The target is a STAS domain-containing protein from Wohlfahrtiimonas.

Target sequence: MSDCLKATGQGVYQLIGEFNKFTIPEYDRVIRTAFKNEAPSLLSLNAVSRCDSAFVALLISYKHDYPSLALDAIPEQLSKLLMLYNVANWFTH

Starting nanobody, numbered sequentially rather than by an antibody scheme: QLQLVESGGGLVQAGGSMRLSCAASRNIRRYLVGWHRQAPGKQRELVAKIFYGLTNYADSVKGRFTISRDNTKNTVYLQMNSLKVEDTAVYYCAASLGLDDFDYWGQGTQVTVSS

All structures and binding effects described here are predicted by computation, not measured in a laboratory.

## Step 1: R29L and F51V

What happens when the starting binder takes R29L in CDR1 and F51V in CDR2?

Predicted affinity falls sharply, and the starting design remains the current lead. Binder R29 forms a salt bridge with target D65, while binder F51 rests against target A57 and I60. The mutations remove a charge and an aromatic ring, but the variant cannot be placed reliably on the target, and neither change can be blamed alone.

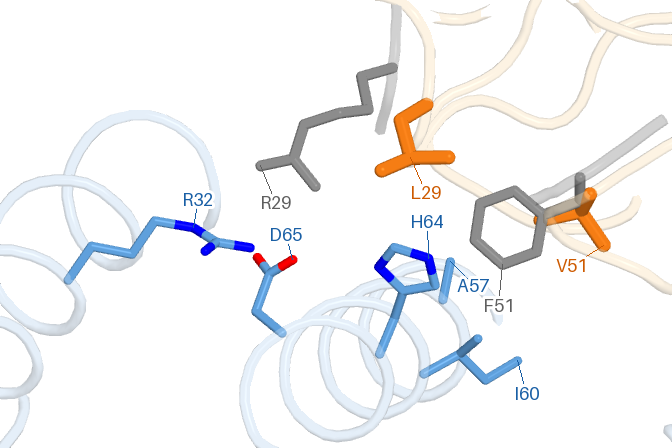
R29L and F51V near target R32, A57, I60 and D65, with old side chains gray, new ones orange and target residues blue. Dashes in these pictures mark polar contacts in a single prediction; the text goes by what most predictions agree on, which may be fewer bonds.

## Step 2: L32V and L54Y

How does the binder respond to L32V in CDR1 and L54Y in CDR2?

The pair is predicted to improve binding greatly, and this variant becomes the current lead. Binder L54 contacts only target W90, whereas Y54 lies against I60, V87 and W90 and hydrogen-bonds to the backbone of target Y85. A broad ring plausibly covers this hydrophobic patch better than leucine does. Binder V32 just brushes target A57, where L32 has no steady contact. Elsewhere, binder F51 gains contact with target S61, and binder D100 loses a hydrogen bond to target S53. The contacts point toward the tyrosine, though this step does not separate the mutations.

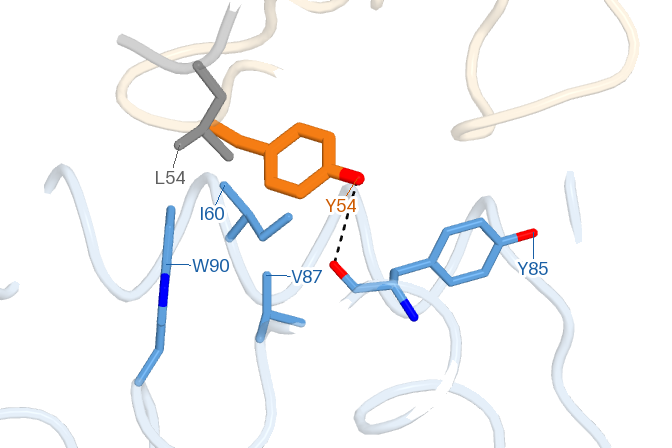
L54Y beside target I60, Y85, V87 and W90.

## Step 3: Y54L and L99S

What follows if Y54L is combined with L99S in CDR3?

Predicted affinity is far lower, so the current lead stays. Binder L99 nestles among target S53, V56, A57, I60 and Y85, with a backbone hydrogen bond to S53. Small, polar serine probably cannot fill that mostly nonpolar site, and the Y54 ring disappears at the same time. No dependable bound structure emerges to show which matters more.

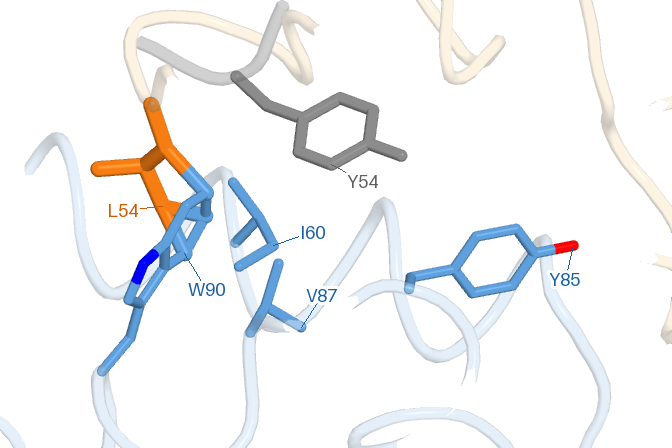
Y54L with target I60, Y85, V87 and W90.

## Step 4: L97W and L99N

What is the effect of two CDR3 mutations, L97W and L99N?

They are predicted to impair binding severely and are dropped. In the current lead, binder L97 touches target P25, and binder L99 occupies the site around target V56 and I60. Tryptophan adds bulk, and asparagine brings an amide that is costly to bury. Either could contribute, as the variant's placement is uncertain.

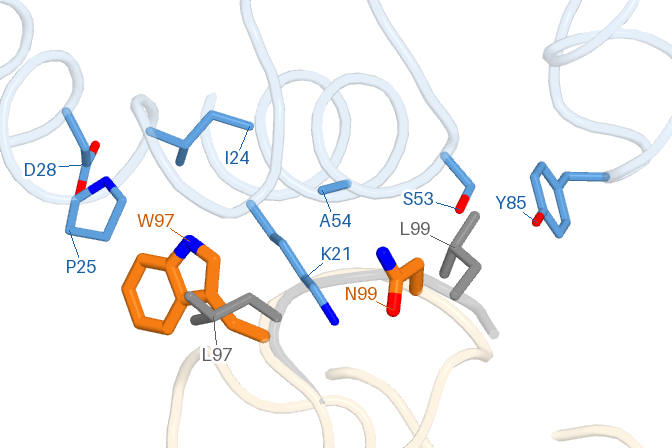
L97W and L99N near target K21, I24, P25, S53 and Y85.

## Step 5: Y54P

How does the single mutation Y54P fare?

Predicted affinity drops steeply, and tyrosine stays. Proline lacks the aromatic ring that meets target I60, V87 and W90, and it restricts the backbone. With no trustworthy model of the complex, lost packing and a distorted CDR2 are both possible explanations.

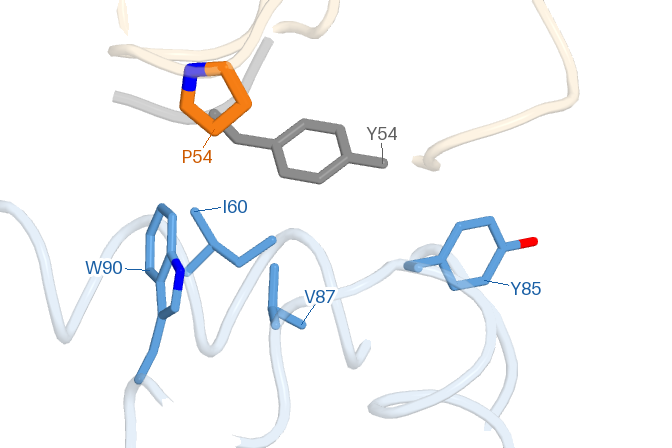
Y54P alongside target I60, Y85, V87 and W90.

## Step 6: Y54V

And what about Y54V at the same binder position?

This too is predicted to impair binding greatly and is set aside. The variant has no convincing bound arrangement. Valine is hydrophobic but short, which suggests that spanning target I60, V87 and W90 takes reach and shape as well as nonpolar character.

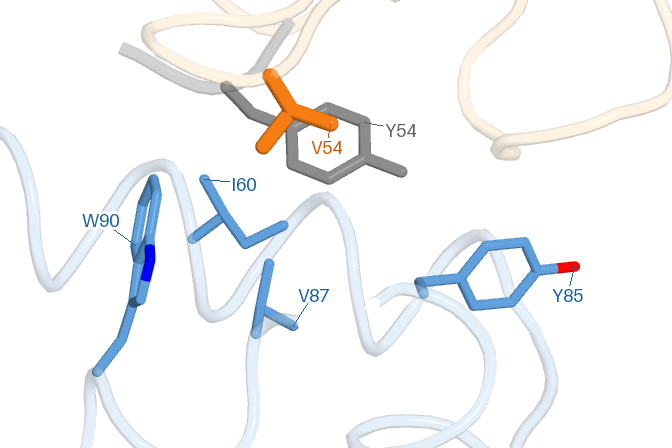
Y54V next to target I60, Y85, V87 and W90.

## Step 7: R30K

What does R30K in CDR1 do?

Predicted affinity is essentially unchanged, and the current lead keeps arginine. Both side chains form a salt bridge with target D28 while sitting near the like charge of target R32. Lysine appears to preserve the same balance of attraction and repulsion.

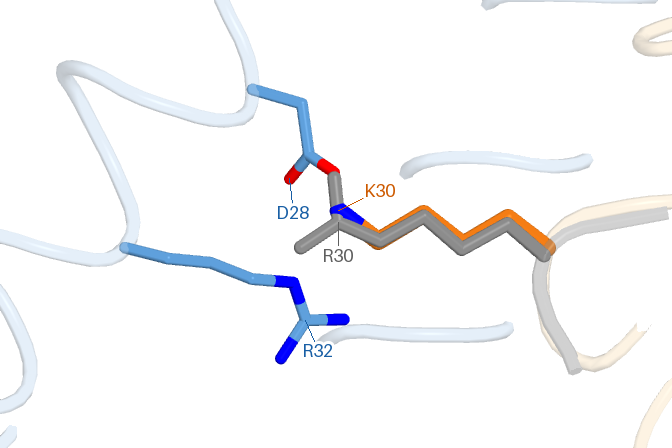
R30K with target D28 and R32.

## Step 8: R30L and F51Y

How do R30L and F51Y act together?

Predicted affinity is much lower, and neither is kept. Binder L30 still touches target D28 but cannot form the salt bridge. Binder Y51 stays against target A57 and I60 and adds a hydrogen bond to the A57 backbone. Meanwhile, binder Y54 loses target V87 and its hydrogen bond to Y85, picking up H64 instead. The lost charge pair and altered CDR2 packing may outweigh the new contacts, including a hydrogen bond from binder Y52 to target R32.

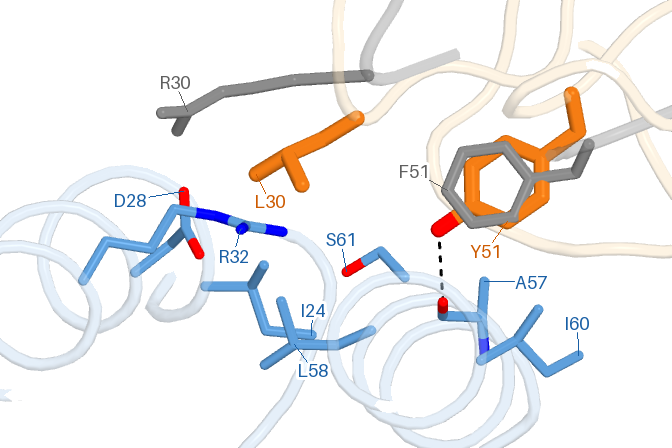
R30L and F51Y near target D28, R32, A57, I60 and S61.

## Step 9: G53D

What comes of adding a side chain in CDR2 through G53D?

Predicted affinity rises, making this the current lead. Binder G53 only grazes target H64 and W90, but aspartate hydrogen-bonds to H64 and leans against W90, which probably explains the gain. Binder Y54 loses its hydrogen bond to the target Y85 backbone, so that bond seems dispensable.

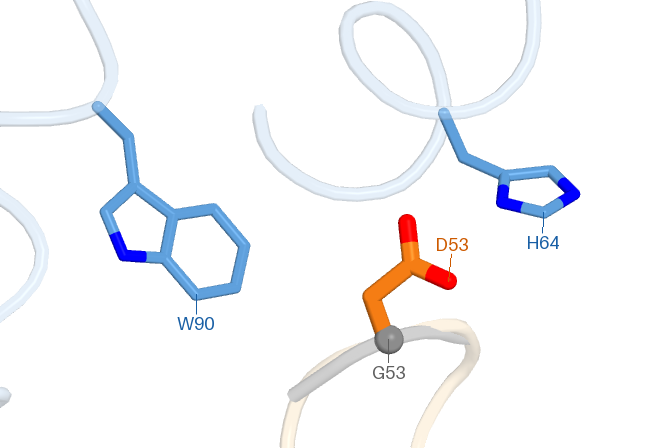
G53D beside target H64 and W90.

## Step 10: L97W

What does L97W do on its own?

It is predicted to impair binding, so leucine stays. Binder L97 contacts target P25, while tryptophan reaches K21 and I24 as well. The contacts do not explain the decline, but they show that touching more of the target need not raise predicted affinity.

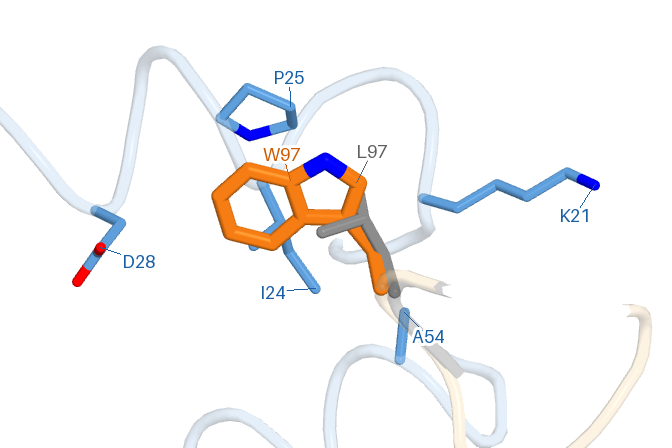
L97W with target K21, I24, P25, D28 and A54.

## Step 11: R30H and Y54R

How does the current lead respond to R30H with Y54R?

Predicted affinity falls a long way, and both are discarded. Histidine is usually uncharged and so is a doubtful substitute in the salt bridge to target D28. Arginine would bring a charge to the hydrophobic patch of target I60, V87 and W90. These remain inferences, since the variant's position on the target is unresolved.

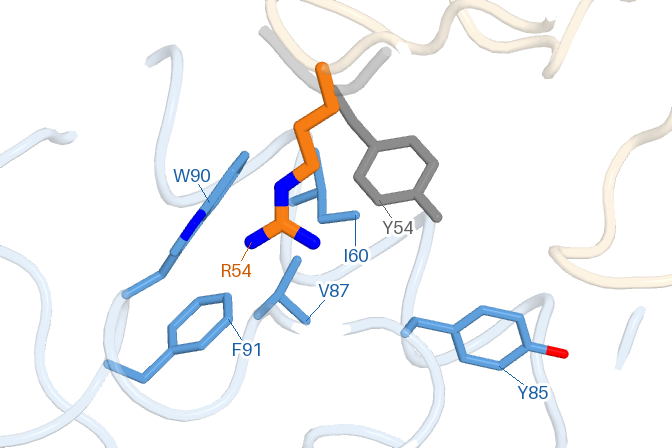
Y54R, overlaid on the earlier design's pose, with target I60, Y85, V87, W90 and F91.

## Step 12: D53G and G98S

What results from D53G in CDR2 plus G98S in CDR3?

Predicted affinity is lower, and the current lead stands. Binder G53 gives up the hydrogen bond to target H64 and scarcely reaches W90. Binder S98 settles against target A54, which glycine only skims. Reversing step 9 could account for the decline, leaving the serine's own effect unclear.

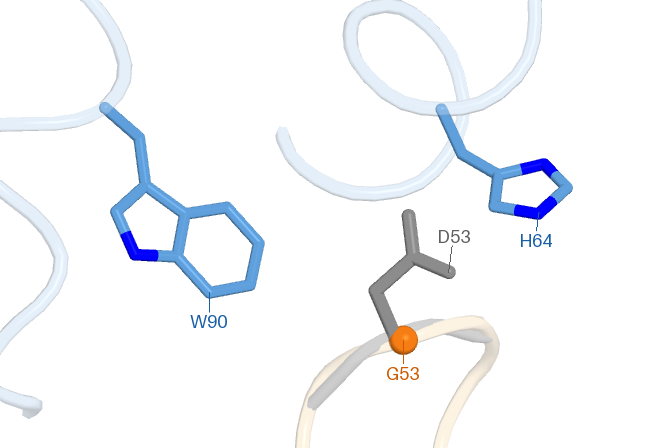
D53G near target H64 and W90.

## Step 13: F51S

What happens when F51S replaces an aromatic ring with a small polar group?

Predicted affinity holds about level, and the current lead retains phenylalanine. Binder F51 lies against target A57, I60 and S61, whereas serine makes only glancing contact with A57 and I60. The ring apparently contributes less than its contacts suggest. This hints that R29L matters in step 1, although the replacement at 51 and the surrounding design differ there.

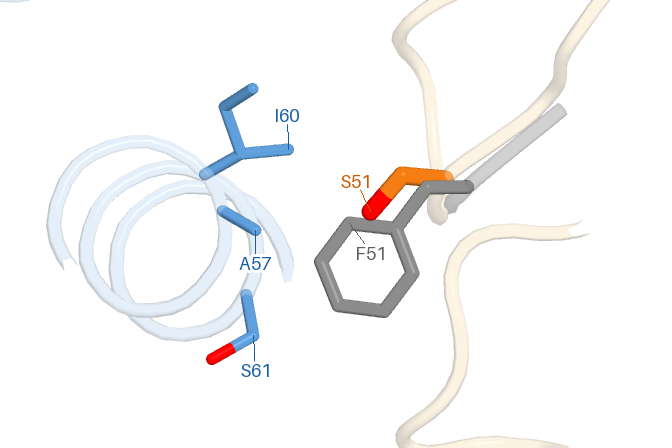
F51S with target A57, I60 and S61.

## Step 14: Y54L and L99A

How does Y54L fare when paired with L99A?

The combination is predicted to impair binding heavily and is not carried forward. Alanine is probably too short to replace binder L99 against target V56, A57, I60 and Y85, and the ring at binder position 54 is gone too. No reliable complex is modelled. The starting design does have one with L54, so shortening residue 99 may add to the damage.

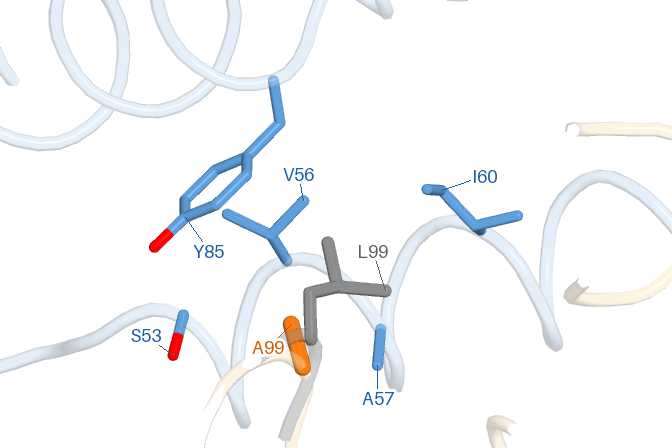
L99A among target S53, V56, A57, I60 and Y85.

## Step 15: R29Y and Y52N

What do R29Y in CDR1 and Y52N in CDR2 bring?

Predicted affinity plunges, leaving the current lead in place. The mutations remove the charge that pairs with target D65 and the ring that rests on target S61 and H64. The variant has no well-defined binding geometry, and the two losses cannot be weighed separately.

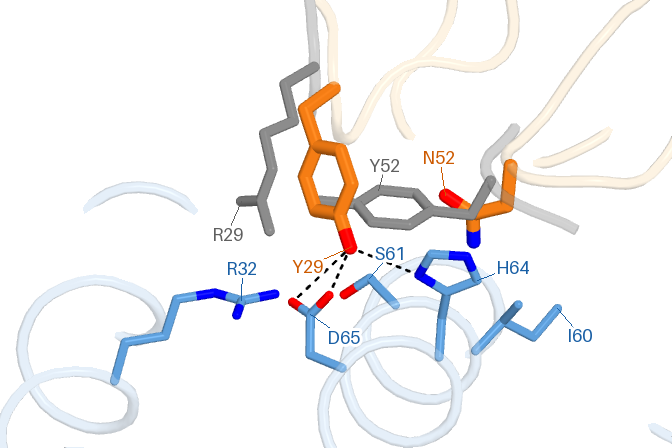
R29Y and Y52N near target R32, S61, H64 and D65.

## Step 16: Y52L and Y54L

What if two CDR2 tyrosines become leucine, through Y52L and Y54L?

Predicted affinity is far lower, so both tyrosines stay. Binder L52 keeps the contacts with target S61 and H64 and adds I60, but binder L54 holds only target W90, losing I60 and V87. Binder F51 also loses its packing against target S61, as does binder D53 against target W90. Thinner coverage of the hydrophobic patch fits the other results at position 54, though Y52L may share responsibility.

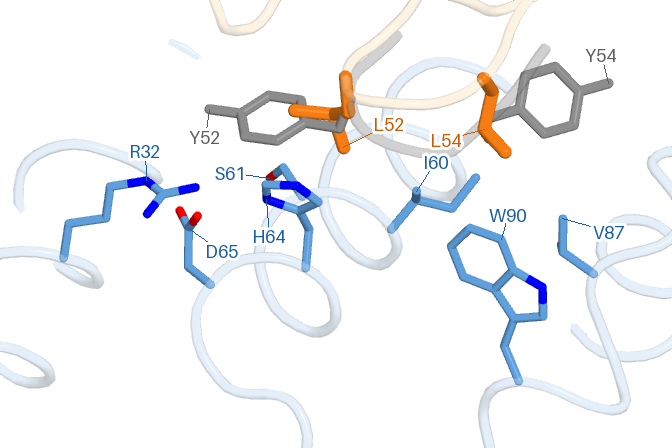
Y52L and Y54L with target I60, S61, H64, V87 and W90.

## Step 17: R30K and L99M

What is the effect of R30K together with L99M?

The pair is predicted to improve binding, and the variant becomes the current lead. Binder M99 preserves the backbone hydrogen bond to target S53 and the contacts with V56, A57, I60 and Y85, and now packs against S53 too. Binder K30 barely reaches target D28, with no salt bridge. Because R30K alone is neutral in step 7, methionine is the likelier contributor, perhaps because its flexible nonpolar chain fits the site more closely. It is not tested alone, however.

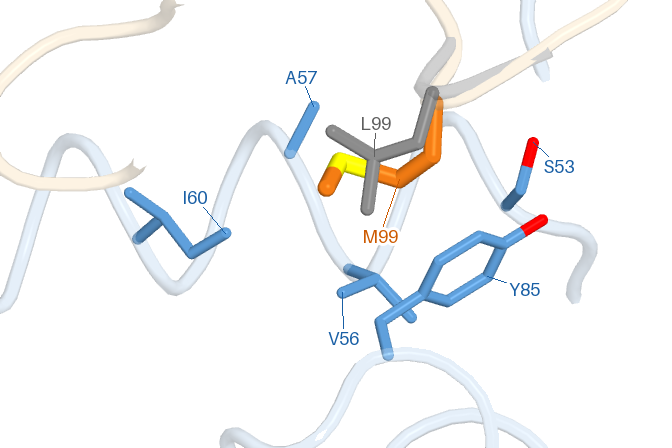
L99M among target S53, V56, A57, I60 and Y85.

## The resulting design

The best design overall comes from step 17. It carries R30K, L32V, G53D, L54Y and L99M, and its predicted affinity is far higher than that of the starting nanobody.

Final sequence: QLQLVESGGGLVQAGGSMRLSCAASRNIRKYVVGWHRQAPGKQRELVAKIFYDYTNYADSVKGRFTISRDNTKNTVYLQMNSLKVEDTAVYYCAASLGMDDFDYWGQGTQVTVSS

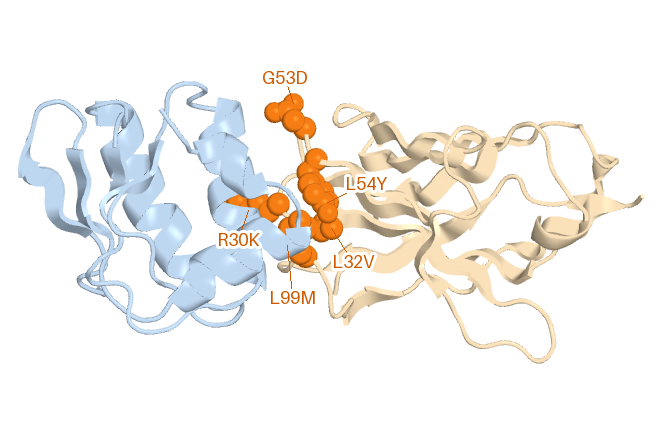
The whole final complex, with the target pale blue, the binder pale orange and side chains that differ from the start as orange spheres.

## What the predictions favor

The predictions favor substantial side chains on two neighboring hydrophobic areas of the target's helices. At binder position 54, tyrosine covers target I60, Y85, V87 and W90. At binder position 99, methionine or leucine fills the site formed by target S53, V56, A57, I60 and Y85.

Around these, they favor binder D53 for its hydrogen bond to target H64, with binder Y52 retained against target S61 and H64. Binder D100 hydrogen-bonds to target Y85 and binder D103 pairs with target K21, though neither is varied. Binder position 30 accepts arginine or lysine, and position 51 tolerates serine. Keeping binder R29 is prudent, although it is only ever changed alongside another residue.

The clearest things to avoid in the binder are proline or valine at 54 and, less severely, tryptophan at 97, each of which lowers predicted affinity alone. Leucine or arginine at 54 and small or polar residues at 99 are also disfavored, on the evidence of paired mutations.